Scientist: What is the target, and where does the binder sit?

Colleague: It is a bacterial toxin of the PemK/MazF family, the toxin half of a type II toxin-antitoxin system; such toxins typically cut RNA. The site is strongly basic, with K24, K25, R26, R43, R50, R72 and K86. Among these lie greasy residues, L11, P27, I44, L65, L66, L67, L85 and L88, plus the polar Y17, S46 and S69 and one acid, D48.

Scientist: Here are the sequences, first the target and then the 71-residue minibinder.
Target: MTRFEFGDIVLLNAFPYFHLSEVKKRPAVVLADTGDYDFIIARITSGDARDAYDFVVSSWKQCGLLLASVIRLSKIATLDKRLVLKKLGKLGSPERKKIRSHLKILFDL
Starting binder: MSKEEKEEKKKEAKELRKTSKELMYFYYIEQKTTKLSEEEDEKIENIVYEYQTQYVLLDDEVKKIEKELAQ

Backbone model:
């Protein structure tokens, strides 16, 4: 079973918990992999940041994203690893540190 | 598959890859420059990501064919 790491950027085939409409494929950032068939991700959007839990990815080119992007850290899901089409890259260490700080705020830790 | 068939497949994939990237950016720019409701924003974002996904898969296909032709 493939293992993903915190900060990996992956391209997903589908989100089964999303609407059955046209929302099928999108990038996501890996938050956790516990070694089973699932992993935990946060949603990535090409839209603008909306609240304090959103993280603007300033180095998006370096981590394999094709567009200026925002991570919506409040939009977390546990998904089947088989939904991964490809690993696009990985967030740099400074971004991973900042995301940890955002997650602490989100979870009041 | 013959060398000639691989070259033609590569050419087609390259053209589709280019078009996919252009359409991805076209809709992305529309997303960023138009005042959109949350529903409208999500719909255009889905289109952006369909073309992004097409680009990524076509890019892999081109690289795969280029590897085969180099052997």
């Amino acid at each position: 079973m493939t293992r993903f790491e915190f900060g990996d950027i992956v391209l997903l085939n589908a989100f089964p918990y999303f609407h059955l409409s046209e929302v099928k494929k999108r990038p996501a950032v890996v938050l956790a992999d516990t070694g089973d068939y699932d992993f935990i991700i946060a949603r990535i959007t090409s839209g603008d940041a909306r609240d304090a839990y959103d993280f603007v990815v300033s180095s998006w080119k370096q981590c394999g994203l094709l567009l200026a992007s925002v991570i919506r850290l409040s939009k977390i899901a546990t998904l089947d690893k088989r939904l991964v089409l490809k690993k696009l890259g990985k967030l740099g260490s400074p971004e991973r540190k900042k995301i940890r700080s955002h997650l602490k705020i989100l979870f009041d830790l | 598959m013959s060398k000639e068939e691989k070259e033609e497949k590569k050419k087609e994939a390259k053209e589709l890859r280019k078009t996919s990237k252009e359409l991805m950016y076209f809709y992305y720019i529309e997303q960023k420059t138009t005042k959109l409701s949350e529903e409208e924003d999500e719909k255009i974002e889905n289109i952006v990501y369909e073309y992004q996904t097409q680009y990524v898969l076509l890019d892999d296909e081109v690289k795969k064919i280029e590897k085969e032709l180099a052997q």

Colleague: The binder meets the target with two helices. On helix 1, M24, Y25 and Y28 cover the target's L66 and L67, while Q31 and K32 reach S46 and D48. On helix 2, acids face the target's basic residues, and Y49, T53, Y55 and V56 fill in between. One caution: the structures are computed, and each verdict on binding comes from a predicted interface score, not from an experiment.

Scientist: The first candidate carries K32R and Y55I. What do the old residues do?

Colleague: Binder K32 hydrogen-bonds to the backbone of the target's S46 and forms a salt bridge with D48; Y55 packs against L66. Predicted affinity falls, so the working design stays as it is. R32 keeps both of K32's contacts and I55 still meets L66. Isoleucine does give up tyrosine's aromatic ring, which may cost something, but the two edits can't be separated.

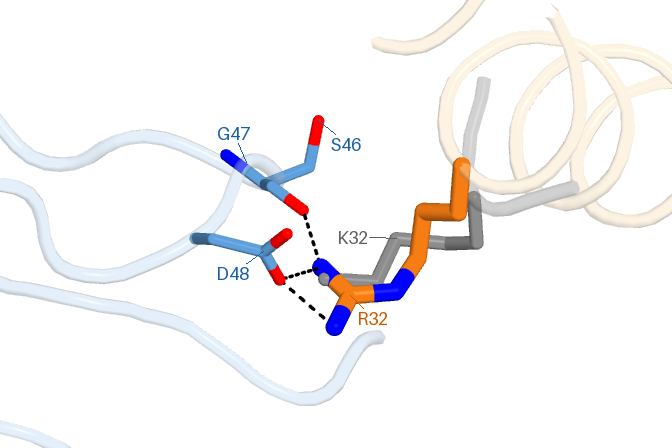
Close-up of K32R beside the target's S46, G47 and D48, with the old side chain in gray, the new one in orange and the target's residues in blue. Here and below, any dashes link polar atoms that lie close in one sampled model; some don't hold up in repeat predictions, and the text doesn't count them.

Scientist: Next, Y55H with K64Q?

Colleague: Y55 is the residue packed on the target's L66, and K64 touches nothing consistently. The pair is predicted to be strongly deleterious and is dropped. The model finds no placement it trusts, so there are no new contacts to read. Histidine is smaller and more polar than tyrosine, plausibly a poorer match for a leucine, though K64Q may share the blame.

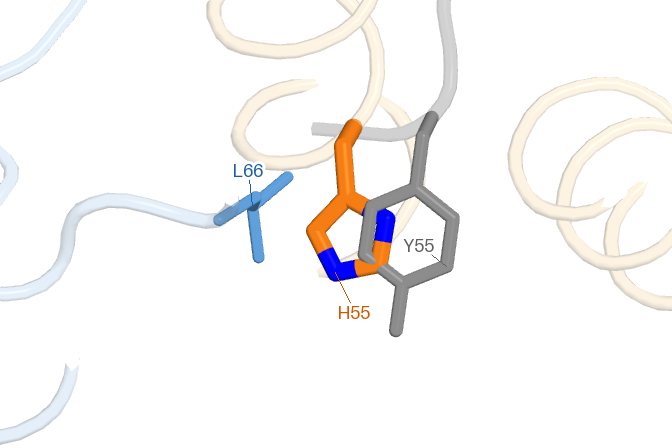
Close-up of Y55H near the target's L66, with the variant laid onto the earlier design's pose.

Scientist: Now E45D and Y49M together.

Colleague: E45 forms a salt bridge with the target's R26 and hydrogen-bonds around T45 and S46. Y49 packs on R26, P27 and T45 and hydrogen-bonds to the backbone of S46. The modelled interface improves, and both edits are carried forward. D45 keeps every contact E45 had. M49 loses the hydrogen bond but spreads over R26, P27, I44, T45 and S46; a flexible, nonpolar chain probably suits that mixed surface. Nearby, E42 gains a salt bridge with R50, while E50 trades its salt bridge with K25 for a hydrogen bond to that residue's backbone.

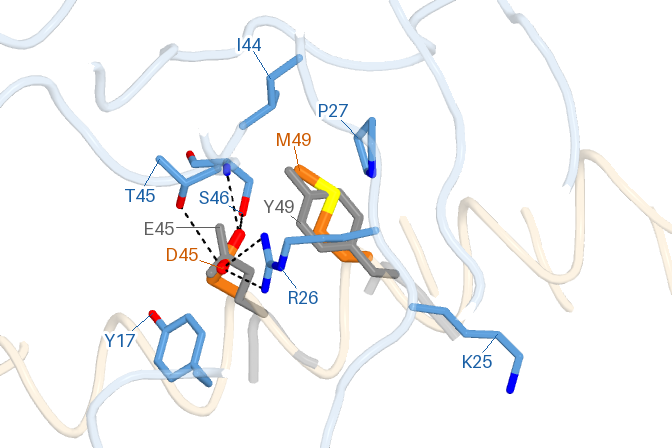
Close-up of Y49M and E45D with the target's Y17, K25, R26, P27, I44, T45 and S46.

Scientist: From that new working design, a candidate takes M24G, E38K, E42P and M49H.

Colleague: M24 covers the target's L66 and L67, E38 and E42 both pair with R50, and M49 lies across the R26 to S46 stretch. The calculation heavily disfavors the set, and none of it is kept. No reliable pose emerges. The likeliest trouble is charge: E38K puts a positive group opposite R50 just as E42P removes a negative one. Losing two methionines can hardly help, but no single edit can be blamed.

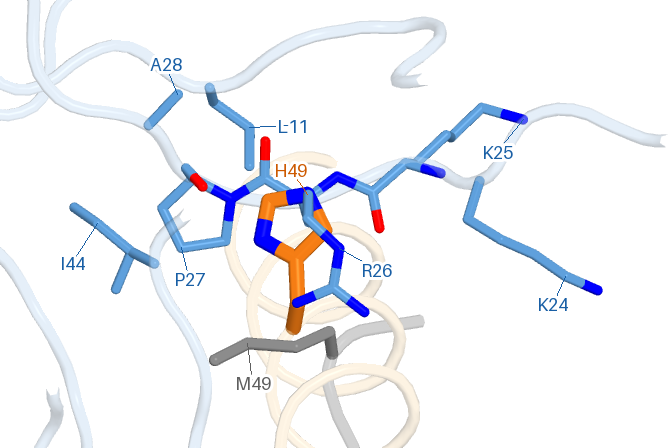
Close-up of M49H near the target's L11, K24, K25, R26, P27, A28 and I44, with the variant laid onto the earlier design's pose.

Scientist: What about Y28M and Q31K on helix 1?

Colleague: Y28 packs on the target's S46 and L67, and Q31 hydrogen-bonds to S46. Predicted affinity drops steeply, so the working design is unchanged. M28 holds the same two neighbors and K31 reaches the backbone of S46, yet K32 next door loses both its hydrogen bond to S46 and its salt bridge with D48. Two adjacent lysines probably repel and compete for the same small area.

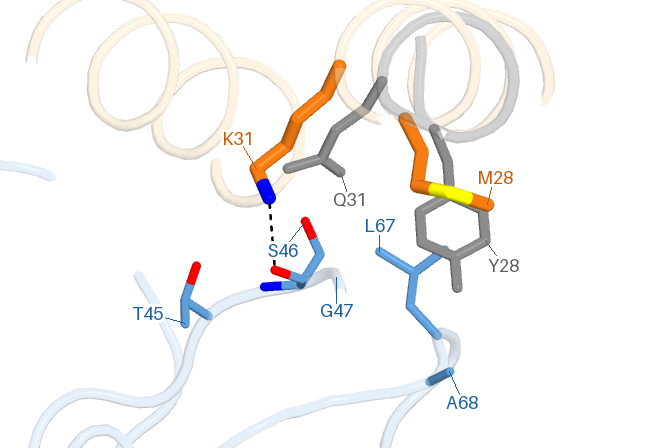
Close-up of Y28M and Q31K with the target's T45, S46, G47, L67 and A68.

Scientist: The following candidate combines Y25H, E42Q, D45N and E50M.

Colleague: Y25 packs on the target's L67, E42 pairs with R50, D45 pairs with R26 and bonds around S46, and E50 bonds to the backbone of K25. Together the edits are predicted to be highly deleterious, and all are discarded. The model can't place this interface with confidence. Three acids vanish in front of a basic surface, which is a reasonable explanation, though Y25H is in the mix too.

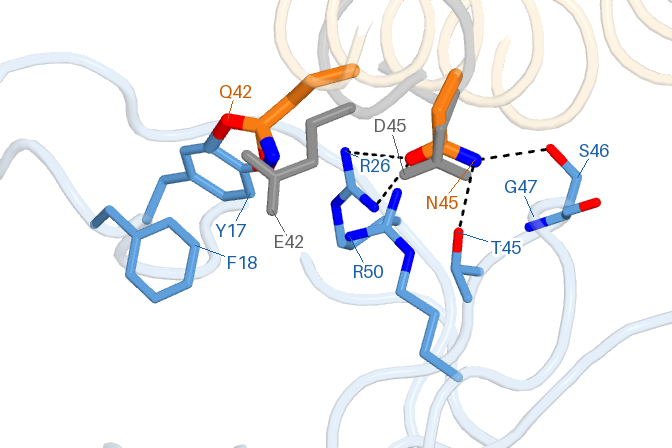
Close-up of D45N and E42Q with the target's Y17, F18, R26, T45, S46, G47 and R50.

Scientist: M49Y brings the starting tyrosine back, this time with E50L.

Colleague: M49 spans the target's R26, P27, I44, T45 and S46; E50 bonds to the backbone of K25. The modelled interface deteriorates badly, and M49 and E50 both stay. Curiously, Y49 keeps all of methionine's neighbors and adds hydrogen bonds to S69 and to the backbones of T45 and S46. L50, however, finds no lasting partner, and Q52 loses its bond to the backbone of L66. Those losses look too small to account for the size of the fall.

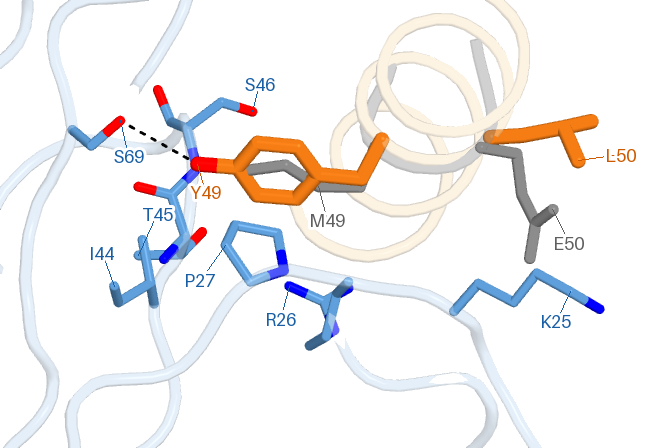
Close-up of M49Y and E50L with the target's K25, R26, P27, I44, T45, S46 and S69.

Scientist: And Y25H, D45E, E50Q and Q52N?

Colleague: Y25 rests on the target's L67, D45 serves R26, T45 and S46, E50 bonds to K25's backbone, and Q52 both packs on L66 and bonds to its backbone. The calculation strongly disfavors the swap, and the working design holds. E45 keeps R26 and T45 but lets go of S46. H25 and N52 only graze their leucines, and Q50 has no stable contact. Shorter or more polar side chains facing L66 and L67 probably weaken that edge, but four edits share the result.

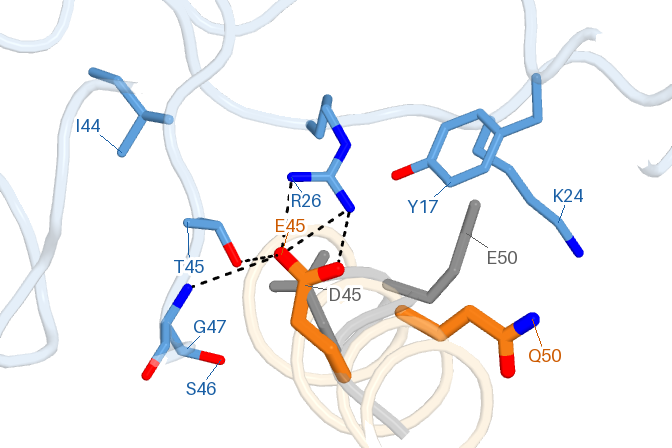
Close-up of D45E and E50Q with the target's Y17, K24, R26, I44, T45, S46 and G47.

Scientist: A smaller change next, E50Q and T53E.

Colleague: E50 bonds to the backbone of the target's K25, and T53 packs on L11 and K25. Predicted affinity falls by a large margin, so neither edit is adopted. E53 still lies against L11 and K25, while Q50 makes only passing contact with K25. A charged group against L11 is a likely penalty, even with a lysine close by, though the loss at position 50 may matter as well.

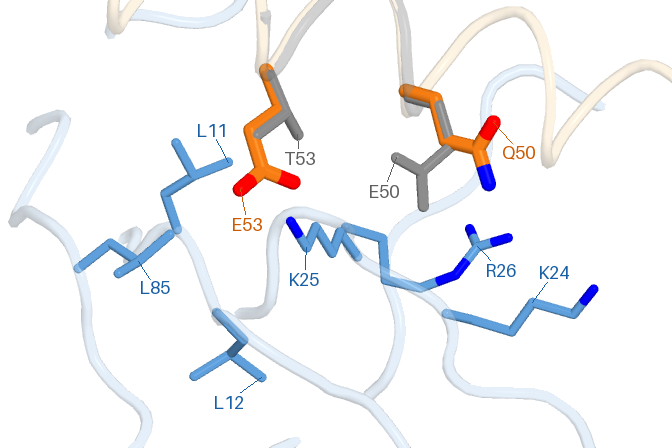
Close-up of T53E and E50Q with the target's L11, L12, K24, K25, R26 and L85.

Scientist: Then Y28D, E38G, E42A and L57W.

Colleague: Y28 packs on the target's S46 and L67, E38 and E42 hold R50, and L57 makes slight contact with L85. This group is predicted to be severely deleterious, and the working design doesn't move. Again there is no trustworthy pose. Y28D places a charge where a ring covers L67, and two partners of R50 disappear; either could plausibly do harm.

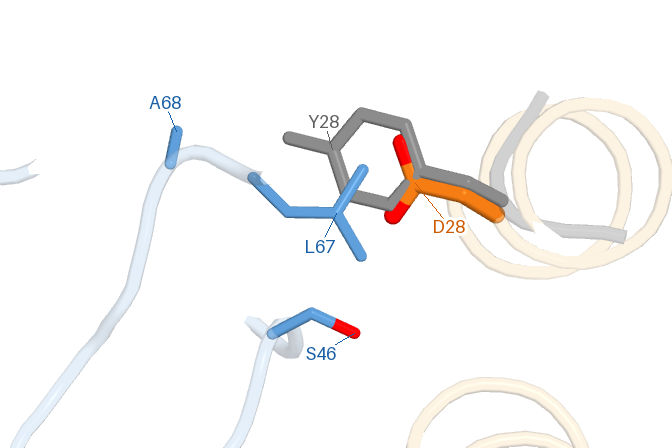
Close-up of Y28D with the target's S46, L67 and A68.

Scientist: Y25W, E42Q, E50K and Y55L?

Colleague: Y25 and Y55 pack on the target's L67 and L66, E42 pairs with R50, and E50 bonds to K25's backbone. Predicted affinity falls, though less drastically than in the last few candidates, and nothing is carried over. W25 and L55 keep their leucines, and Q42 finds a hydrogen bond to Y17 in place of its salt bridge. K50 has no steady partner, as might be expected of a positive side chain so near K25.

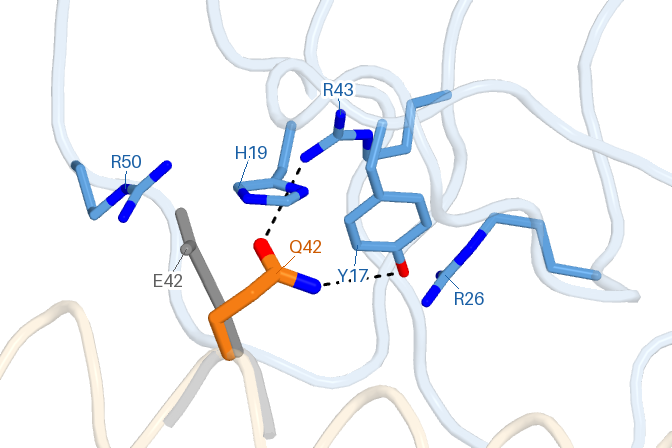
Close-up of E42Q with the target's Y17, H19, R26, R43 and R50.

Scientist: Now Q31N with E42S.

Colleague: Q31 packs on and hydrogen-bonds to the target's S46, and E42 pairs with R50. The pair is strongly disfavored by the calculation, so Q31 and E42 remain. Neither N31 nor S42 makes a lasting contact, and M49 loses touch with I44. Both new side chains are shorter, and serine also lacks the charge that attracts an arginine, so they probably fall short.

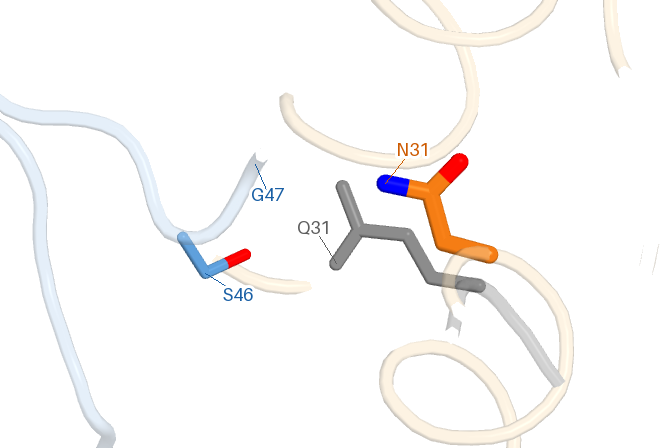
Close-up of Q31N with the target's S46 and G47.

Scientist: The next candidate has K21W, E42D, N46D and Q52H.

Colleague: K21 has no regular contact. E42 pairs with the target's R50, N46 packs on K24 and hydrogen-bonds to R26, and Q52 packs on L66 and bonds to its backbone. As a set they are predicted to be beneficial, and all four join the working design. W21 now packs on L66, and H52 keeps its bond there while reaching L65. D42 retains R50. D46 gains a salt bridge with R26 and contacts Y17, and D41 picks up R72. Added aromatic surface and negative charge both fit this site, but the gain belongs to the group.

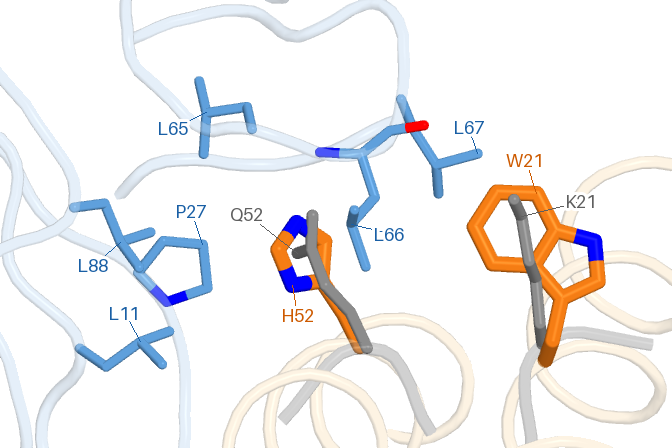
Close-up of Q52H and K21W with the target's L11, P27, L65, L66, L67 and L88.

Scientist: Building on that, Q31T, K32S, E38L and M49I.

Colleague: Q31 hydrogen-bonds to the target's S46, and K32 holds S46 and D48. E38 packs on R50 and now bonds to it through its own backbone, while M49 covers R26 through S46. Predicted affinity collapses, and all four edits are rejected. The model offers no dependable pose. K32S removes the only positive charge paired with D48, a likely contributor among several.

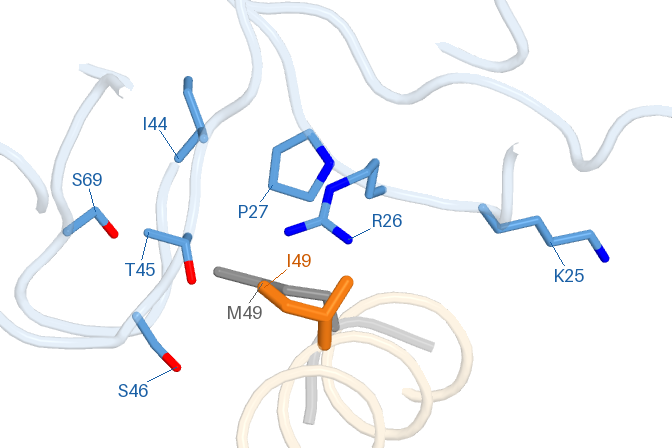
Close-up of M49I with the target's K25, R26, P27, I44, T45, S46 and S69.

Scientist: K32F, D45N, T53Q and D60P?

Colleague: K32 pairs with the target's D48, D45 with R26, and D60 with K86, while T53 packs on L11 and K25. The modelled interface deteriorates greatly, and the working design survives intact. No confident placement comes back. Three salt bridges lose their charged binder partner at once, and proline tends to disrupt helices, so the cause can't be narrowed further.

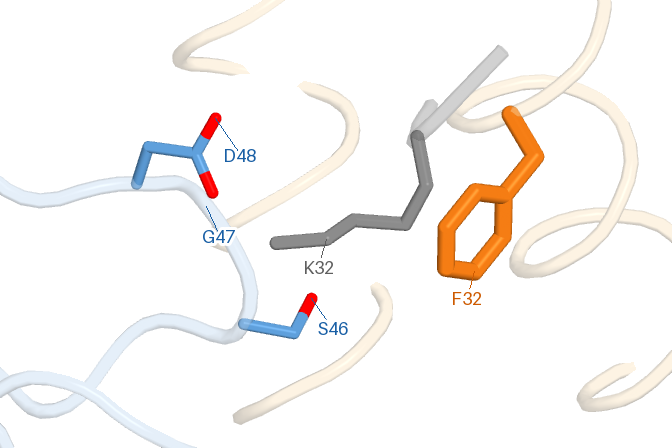
Close-up of K32F near the target's S46, G47 and D48, with the variant laid onto the earlier design's pose.

Scientist: How about L16I, E38N, H52N and D60S?

Colleague: L16 touches nothing regularly. E38 contacts the target's R50, H52 packs on L65 and L66 and bonds to L66's backbone, and D60 pairs with K86. The set is predicted to be neutral, and the working design is kept. N38 adds a side-chain hydrogen bond to R50, S60 swaps its salt bridge for a hydrogen bond to K86, and N52 still packs on L66. Polar replacements seem able to stand in here, at least in this combination.

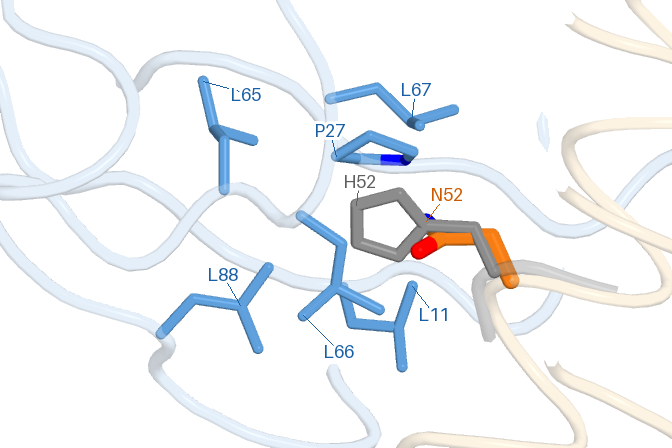
Close-up of H52N with the target's L11, P27, L65, L66, L67 and L88.

Scientist: Y55H returns, now alongside E30I.

Colleague: Y55 packs on the target's L66, and E30 has no steady contact. Predicted affinity barely changes, so these edits aren't taken up either. H55 stays against L66, and I30 still touches nothing consistently. The same histidine accompanied a steep fall earlier, beside K64Q. Perhaps W21 and H52, which now also cover L66, make position 55 less critical, but the different companion edits leave that open.

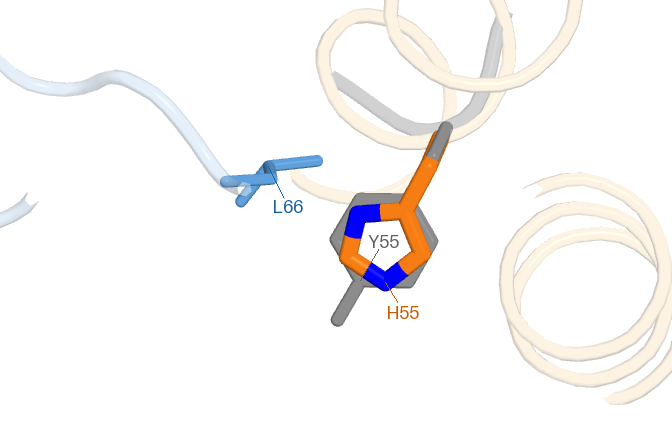
Close-up of Y55H with the target's L66.

Scientist: Q31F, E38G, D41F and D60E?

Colleague: Q31 bonds to the target's S46, E38 contacts R50, D41 pairs with R50 and R72, and D60 pairs with K86. The calculation disfavors this candidate strongly, and the working design stands. F31 packs on S46 and G47, and F41 on G47 and R50, but G38 and E60 hardly meet their old partners. Trading D41's charge for a ring gives up two salt bridges, a probable part of the cost.

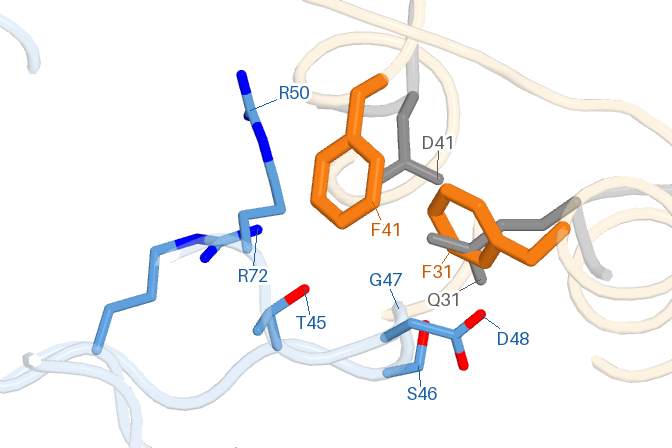
Close-up of D41F and Q31F with the target's T45, S46, G47, D48, R50 and R72.

Scientist: And M24L, M49D, Y55W and L57V?

Colleague: M24 covers the target's L66 and L67, M49 spans R26 to S46, Y55 packs on L66, and L57 on L85. Predicted affinity plunges, and none of the edits is retained. D49 gains a salt bridge with R26, and D42 and D45 reach R43, yet D49 abandons P27, I44, T45 and S46. L24 keeps only L67, while W21 and H52 lose contacts around L66. The extra charge pairs apparently don't repay the lost nonpolar contact.

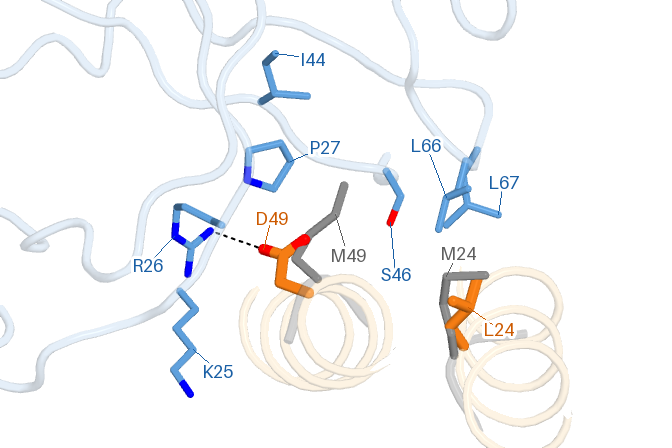
Close-up of M49D and M24L with the target's K25, R26, P27, I44, S46, L66 and L67.

Scientist: So which design finishes on top?

Colleague: The one with E45D and Y49M, then K21W, E42D, N46D and Q52H. Its predicted affinity is far above the starting binder's, and its modelled interface is confident.
Final binder: MSKEEKEEKKKEAKELRKTSWELMYFYYIEQKTTKLSEEEDDKIDDIVMEYHTQYVLLDDEVKKIEKELAQ

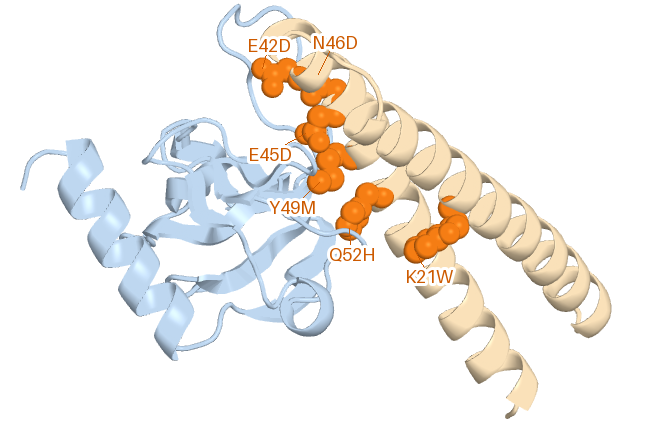
The whole final complex, with the target in pale blue, the binder in pale orange and the side chains that differ from the start as orange spheres.

Scientist: What does this target want from a binder?

Colleague: Above all, the predictions favor negative charge on helix 2. D41, D42, D45 and D46 face the target's R26, R50 and R72, and every candidate that neutralizes position 41, 42 or 45 falls. E50, beside K25, also looks worth keeping, since no replacement there succeeds. Positions 38 and 60 seem more forgiving: asparagine and serine are tolerated there together, while the other substitutions appear only in failing sets.

Scientist: And the rest of the surface?

Colleague: Position 49 favors methionine over tyrosine, histidine, isoleucine or aspartate, always with other edits alongside. Along L66 and L67, the predictions favor broad nonpolar or aromatic side chains at 21, 24, 25 and 28. Position 52 accepts histidine or asparagine in the final setting, and 55 accepts histidine there too. T53, against L11 and K25, is best left alone on present evidence. Near S46 and D48, Q31 and K32 are the safest choices, because every substitution tried at either sits in a losing candidate.

Scientist: What should a designer avoid?

Colleague: Positive charge facing K25 or R50, a second lysine beside K32, and charge in place of the side chains that cover L67 and I44. Contact alone is also a poor guide: Y49 touches more than M49 and still comes with a steep predicted loss. Since every candidate combines edits, these are leanings for single positions, not proofs.